# Tuning a minibinder against a DUF3467 protein

An aspartate in the C-terminal loop places a negative charge at one end of this binding site, which also includes a patch of β-strands. The target is a DUF3467 domain-containing protein from Chitinivorax. All structures and outcomes here are computed predictions, with no experimental check.

Target sequence: MEPKSKSNPAGTFETDRRERRYANHLQVGYNHAEFLLDFGQLYEDSTGPLIHTRLVTGPEQLKAMTQLMQRCVEEYEDKYGLIDSPLEH

Starting binder: HEVRSPPEIIAIVLKEKPGGRARLTIYYRQEINGYTWIFQVVRNLRLSSLSPEELAFFRRASEEARRRAAQ

Predicted structure:
Amino acid sequence: MEPKSKSNPAGTFETDRRERRYANHLQVGYNHAEFLLDFGQLYEDSTGPLIHTRLVTGPEQLKAMTQLMQRCVEEYEDKYGLIDSPLEH
Amino acid sequence: HEVRSPPEIIAIVLKEKPGGRARLTIYYRQEINGYTWIFQVVRNLRLSSLSPEELAFFRRASEEARRRAAQ
């Protein structure tokens, strides 16, 4: 069956891969040239995470992304209160 | 063809929760195919499921990890 309209019925199926995925786990690999970011879901009673997103990036880009995320955490905490963290008191 | 070392524990964190529950987080470092990987394994458990020796160990390891992170 061919797509019937420019609302993109076939493209709609293909864009489903751009749906947001829940991630509560990150593992990070690196060498001199690059960083690897593996995102996944760790279920409460599972034996390990299911990795669903694997990214590669450069050191400069990773540093910029880390700074952005930290700024967002700070703004969130200013607005809603401190986030409980495993390594903080 | 992967080349990997055994994972090494680099920190253990125990977060005790109301009701006798806890979250145990173990951080690992592992060399795989020329990359250094940092990852964590998380277990949600009841404190009563741990032997007294295990509980004392995790509490001490967790205090040490928290102290190092504060410095």
């Amino acid at each position: 069956m061919e797509p019937k309209s420019k609302s993109n019925p076939a493209g709609t199926f293909e864009t489903d891969r751009r749906e947001r995925r829940y991630a509560n786990h990150l593992q990070v690999g690196y060498n001199h040239a690059e960083f690897l970011l593996d995102f996944g879901q760790l279920y409460e009673d599972s034996t390990g995470p299911l990795i669903h997103t694997r990214l590669v990036t450069g050191p400069e880009q990773l540093k910029a992304m880390t700074q952005l995320m930290q700024r967002c955490v700070e703004e969130y905490e200013d607005k809603y209160g401190l986030i409980d963290s495993p390594l903080e008191h | 063809h992967e080349v990997r070392s055994p994972p090494e524990i680099i920190a253990i964190v125990l977060k005790e929760k109301p009701g006798g529950r806890a979250r145990l987080t173990i951080y690992y470092r592992q060399e795989i195919n020329g990359y250094t990987w940092i990852f964590q394994v998380v277990r949600n458990l009841r404190l009563s499921s741990l032997s007294p020796e295990e509980l004392a160990f995790f509490r001490r390891a967790s205090e040490e990890a928290r102290r190092r992170a504060a410095q």

The binder's third strand pairs with the target through backbone hydrogen bonds from Thr36 and Ile38 to target Tyr30 and Val28. Binder Tyr35, Trp37 and Phe39 lie against the target's strands, while Lys15, on the first strand, forms a salt bridge with the loop aspartate, Asp84. Each round mutates the reference, the best binder so far, and is judged against it.

## The strand edge and its neighbouring loops

Round 1 makes N44T, and predicted binding is essentially unchanged. On the third strand, Asn44 rests against target Glu44, whereas threonine only grazes it, suggesting that this contact matters little. The starting design remains the reference.

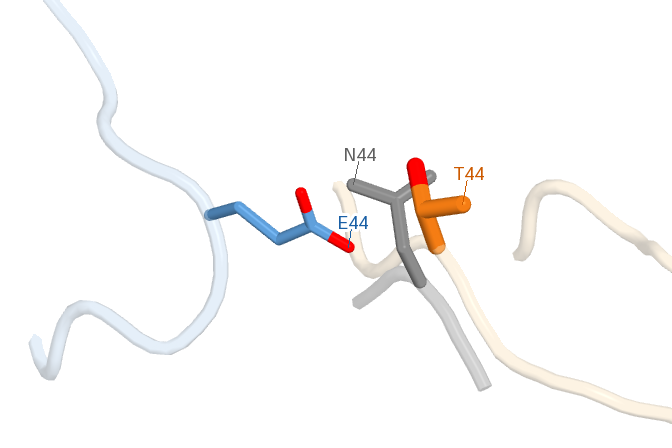
N44T is shown beside target Glu44, with the old side chain in gray, the new one in orange and the target in blue. Only one of the repeated predictions is pictured each time, with dashes for its possible hydrogen bonds; the description keeps to bonds found in a majority of the models.

With K15R+Y35L+R66A in round 2, the modelled interface deteriorates. Arg15 keeps the salt bridge to target Asp84, and Ala66, in the helix, gives up only glancing contacts. Leu35 loses tyrosine's packing and hydrogen bond with target Glu34, a plausible cost that this combination does not isolate.

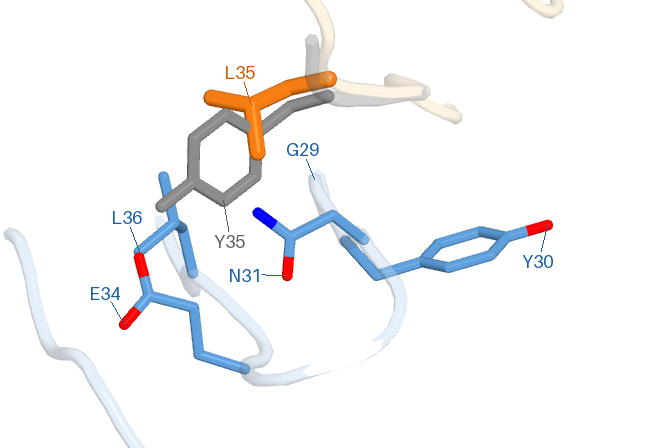
Y35L is shown with target Tyr30, Asn31, Glu34 and Leu36.

Round 3, V13F+K17R+R23I, brings a predicted gain and becomes the reference. Phe13 lies against target Leu87 where valine met Pro86, Arg17 adds a salt bridge to target Asp84, and second-strand Ile23 brushes target Pro86. Binder Lys15 also gains packing and backbone hydrogen bonds along this loop. Nonpolar and positive groups appear to suit it, though no single mutation can take the credit.

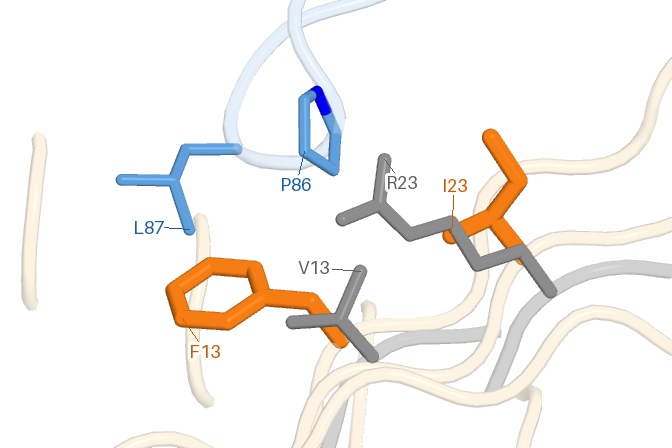
V13F and R23I are shown with target Pro86 and Leu87.

## The face of the third strand

F13L+W37L, in round 4, produces a large predicted loss. Leu13 still contacts the target loop, although binder Lys15 and Tyr27 lose packing there. Trp37 spans target Gln27, Val28, Gly29, Leu36 and Asp38, while leucine reaches only Gln27. The broad indole probably covers a surface that leucine cannot.

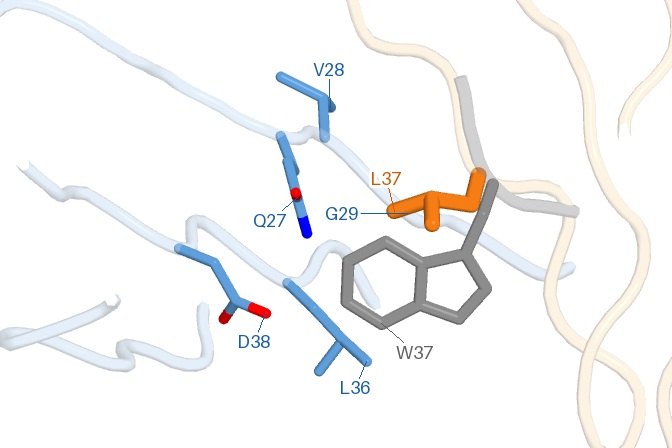
W37L is shown with target Gln27, Val28, Gly29, Leu36 and Asp38.

In round 5, F39Y is predicted to bind worse. Either ring sits against target Gln27, and binder Lys15 loses its hydrogen bond to the backbone of target Glu88. The local contacts do not explain why the added hydroxyl hurts.

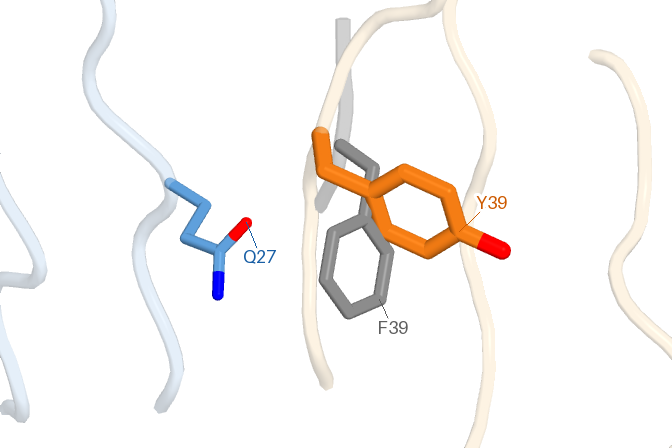
F39Y is shown beside target Gln27.

Round 6 introduces Q40E, whose predicted effect is positive, and it is carried forward. Both side chains only skim target His25, while binder Val42 gains packing against target Leu42. An acid may suit the nearby histidine, but no new bond demonstrates this.

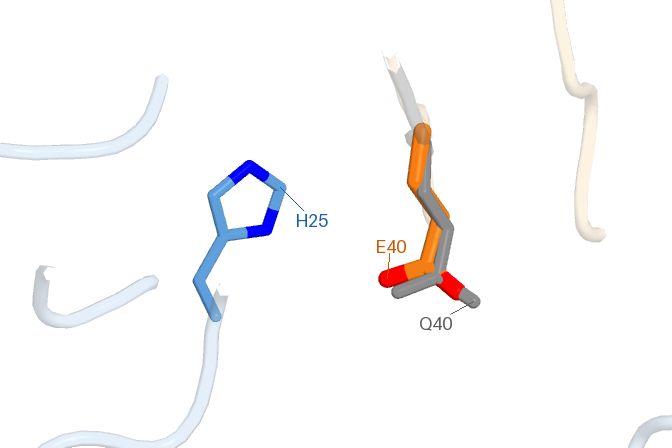
Q40E is shown beside target His25.

Predicted binding falls sharply with W37Y+I38M+R43Q in round 7. Tyr37 retains target Val28 and Gly29 but loses the rest of tryptophan's footprint, again suggesting that ring size matters. Met38 preserves the backbone pairing, neither residue at binder position 43 makes a lasting contact, and binder Val42 loses its packing.

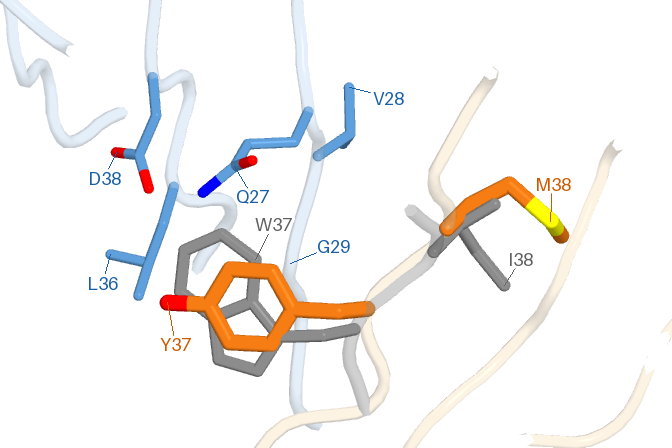
W37Y and I38M are shown with target Gln27, Val28, Gly29, Leu36 and Asp38.

Round 8 tests I38K alone, and the modelled interface deteriorates greatly. The backbone hydrogen bond to target Val28 survives, but the binder shifts, and its Lys15 and Arg66 lose packing against target Pro86 and His89, respectively. Nonpolar, β-branched isoleucine may support the paired strand better than a flexible, charged lysine.

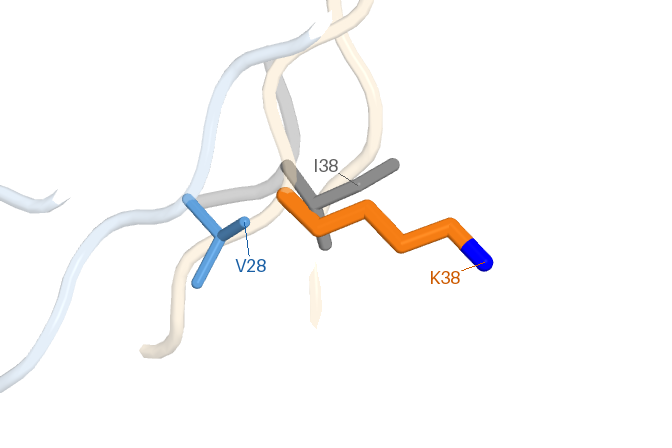
I38K is shown beside target Val28.

## The C-terminal loop and the paired strands

Round 9 combines F13V+K15S+Y35H, with a strongly negative predicted effect. The shorter side chains replace those that engage target Leu87, Asp84 and Glu34, respectively. The binder can no longer be placed reliably, so its new contacts are unknown; weakening both regions at once may be responsible.

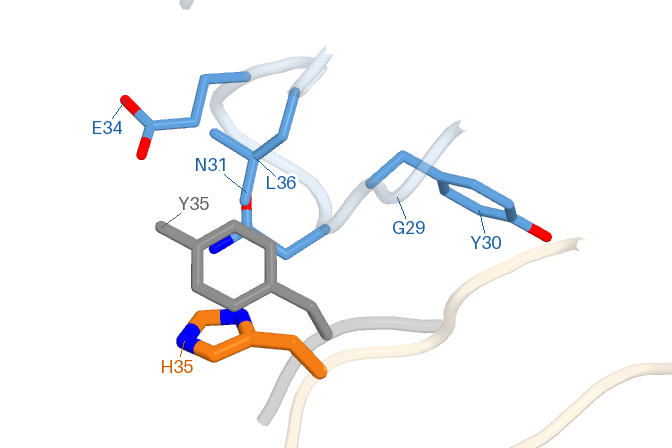
Y35H is shown with target Tyr30, Asn31, Glu34 and Leu36, with the variant overlaid on the reference pose.

K15E+Y27L+V42D is predicted to bind far worse in round 10. Glu15 loses lysine's salt bridge and hydrogen bonds to the loop backbone, and its charge probably repels target Asp84. Leu27 and Asp42 also give up packing against target Leu87 and Leu42, respectively, so the cost may be shared.

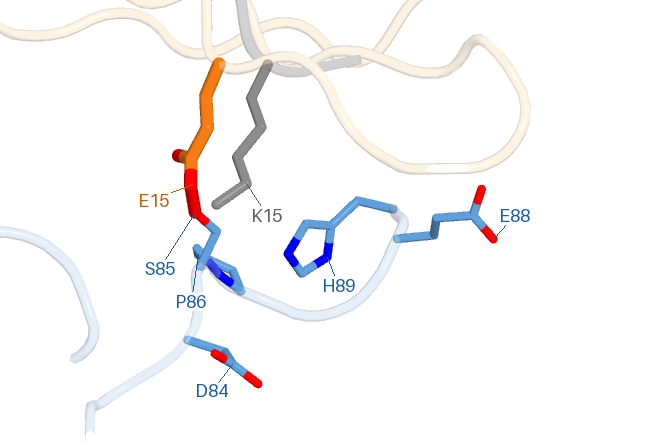
K15E is shown with target Asp84, Ser85, Pro86, Glu88 and His89.

In round 11, F13D+I38Q+F39V greatly reduces predicted binding. Asp13 loses contact with target Leu87, a poor partner for a charged group. Gln38 keeps the backbone bond and Val39 still meets target Gln27, although round 8 shows that keeping this bond does not make a mutation harmless.

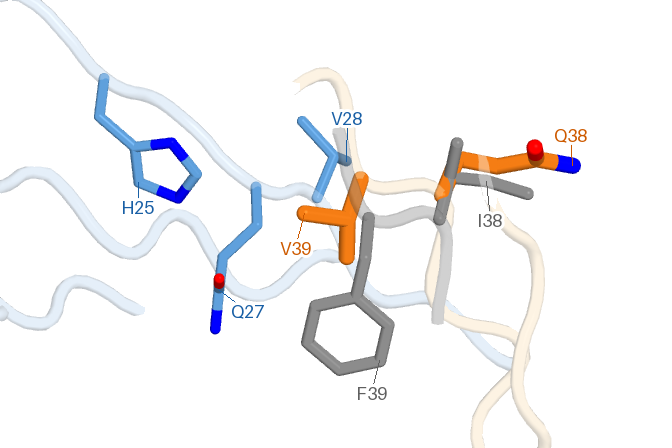
I38Q and F39V are shown with target His25, Gln27 and Val28.

Round 12 shortens an acidic side chain with E40D, for a predicted loss. Asp40 forms a hydrogen bond to target His25, which glutamate only brushes. The contacts leave this result unexplained: an extra hydrogen bond need not improve a design.

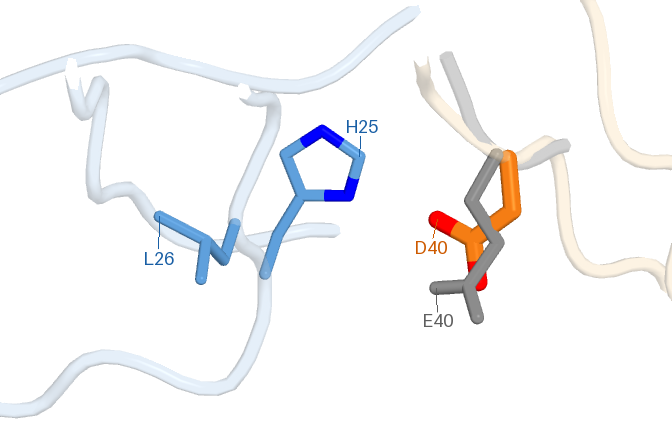
E40D is shown with target His25 and Leu26.

The predicted effect of K15R+T36Y+E40P, in round 13, is negative. Arg15 holds target Asp84 but loses lysine's hydrogen bonds to the loop backbone, and packing around the loop rearranges. Tyr36 preserves threonine's contacts with target Tyr30. Pro40 rests against target His25, though proline generally fits strands poorly.

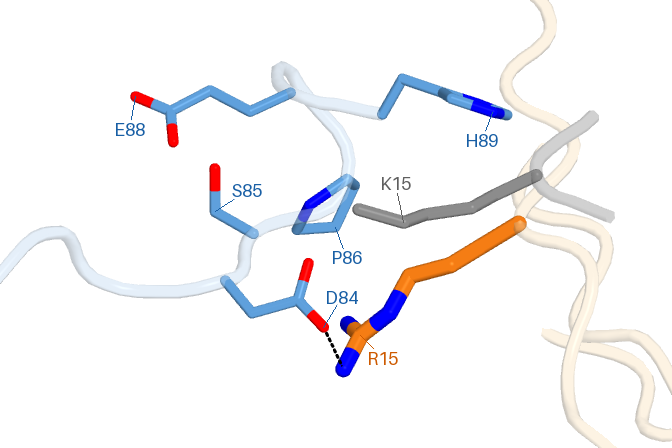
K15R is shown with target Asp84, Ser85, Pro86, Glu88 and His89.

## Around target Pro86 and Asn31

Round 14, Y35G+F39V+R66H, gives a large predicted loss. It removes the rings lying against the target's strands at Glu34 and Gln27, along with the arginine beside target Glu88 and His89. No dependable binding arrangement emerges, so the individual costs cannot be traced.

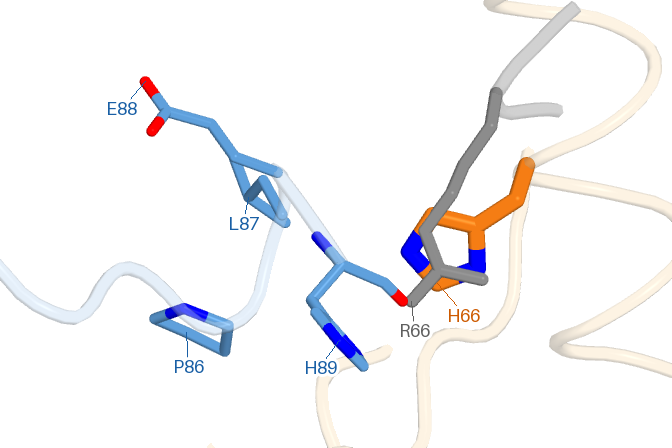
R66H is shown with target Pro86, Leu87, Glu88 and His89.

With T25V+G34D in round 15, the modelled interface improves, and both mutations enter the reference. On the second strand, valine replaces threonine's hydroxyl with a methyl and contacts target Pro86 as well as Leu87, plausibly a better nonpolar match. Binder Arg66 gains a hydrogen bond to that proline's backbone. Asp34, in a binder loop, only grazes target Tyr30 and Asn31 but may also contribute.

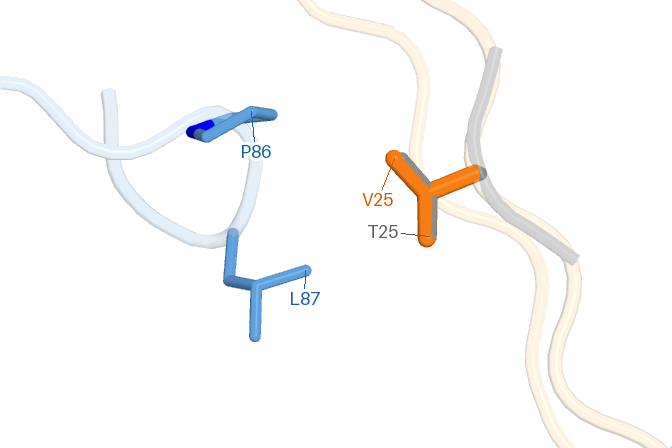
T25V is shown with target Pro86 and Leu87.

R17G+Y35I+R66M sharply reduces predicted binding in round 16. Gly17 loses the salt bridge to target Asp84, Met66 has no stable contact, and binder Lys15 loses hydrogen bonds to the loop. Ile35 still lies against the target's strands but misses Glu34. The combined loss of polar contacts probably matters.

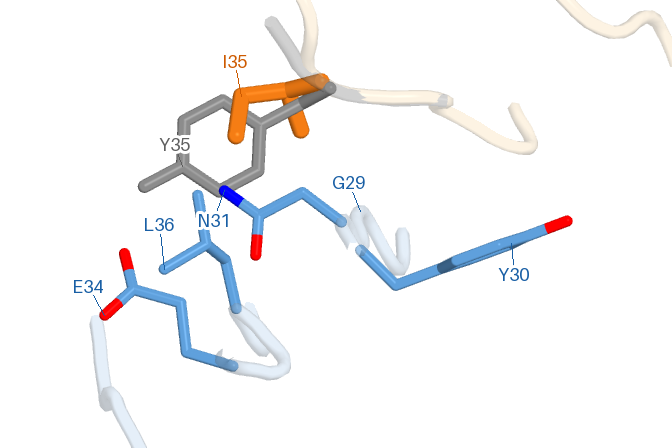
Y35I is shown with target Gly29, Tyr30, Asn31, Glu34 and Leu36.

In round 17, K15R+Y35F+T36H is predicted to bind worse. Phe35 keeps tyrosine's packing but lacks the hydroxyl that bonds to target Glu34, while His36 preserves the strand pairing. Arg15 retains the salt bridge but trades target His89 for Ser85, and binder Arg66 loses its hydrogen bond. Either region could account for the decline.

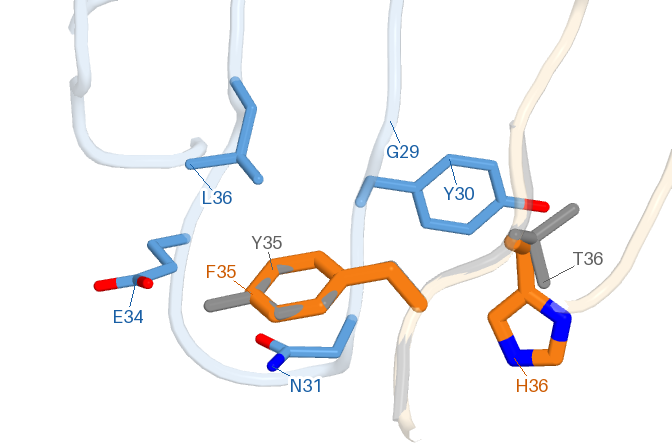
Y35F and T36H are shown with target Tyr30, Asn31, Glu34 and Leu36.

Round 18 makes F13Y+E40A, and the predicted loss is large. Tyr13 still meets target Leu87 but brings a hydroxyl to a nonpolar contact, while Ala40 scarcely reaches target His25, against which Glu40 now rests. Binder Val25 and Val42 also lose packing against target leucines, suggesting a looser fit.

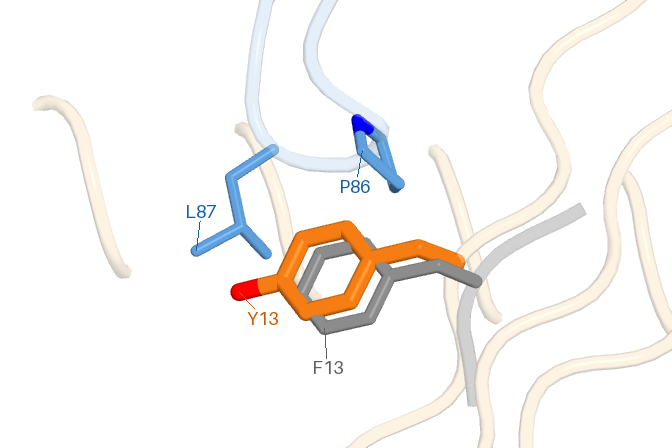
F13Y is shown with target Pro86 and Leu87.

## The whole interface

The best design is the round 15 reference, carrying V13F+K17R+R23I+T25V+G34D+Q40E. It is predicted to bind far better than the starting binder, with a confidently modelled interface.

Final binder: HEVRSPPEIIAIFLKERPGGRAILVIYYRQEINDYTWIFEVVRNLRLSSLSPEELAFFRRASEEARRRAAQ

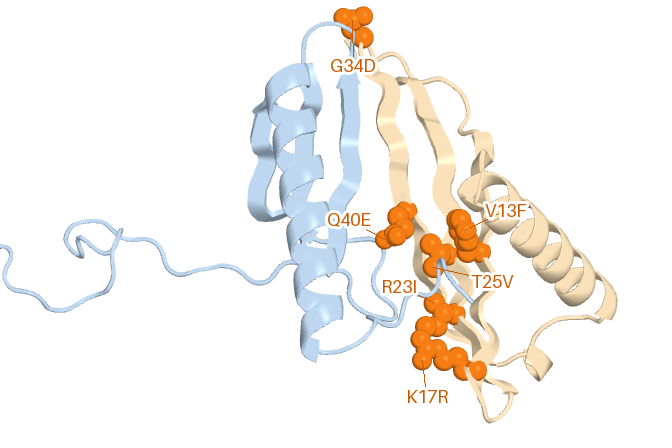
The final complex shows the target in pale blue and the binder in pale orange, with side chains that differ from the start as orange spheres.

The predictions favor a binder that holds both the target's strands and its C-terminal loop. At the strands, they favor backbone pairing through binder Thr36 and Ile38, a broad tryptophan at 37, phenylalanine at 39, and a tyrosine at 35 that can hydrogen-bond to target Glu34. Glutamate is preferred at binder position 40, beside target His25.

At the loop, they favor binder Lys15 and Arg17 against target Asp84, with Lys15 and Arg66 bonding to the target backbone. Binder Phe13, Ile23, Val25 and Tyr27 supply a largely nonpolar surface for target Pro86 and Leu87.

The clearest mutations to avoid are I38K, F39Y and E40D, each a predicted loss on its own. Combined mutations also argue, less directly, against shrinking the binder's aromatic side chains, replacing its Lys15, or placing acids opposite the target's aspartate and leucines.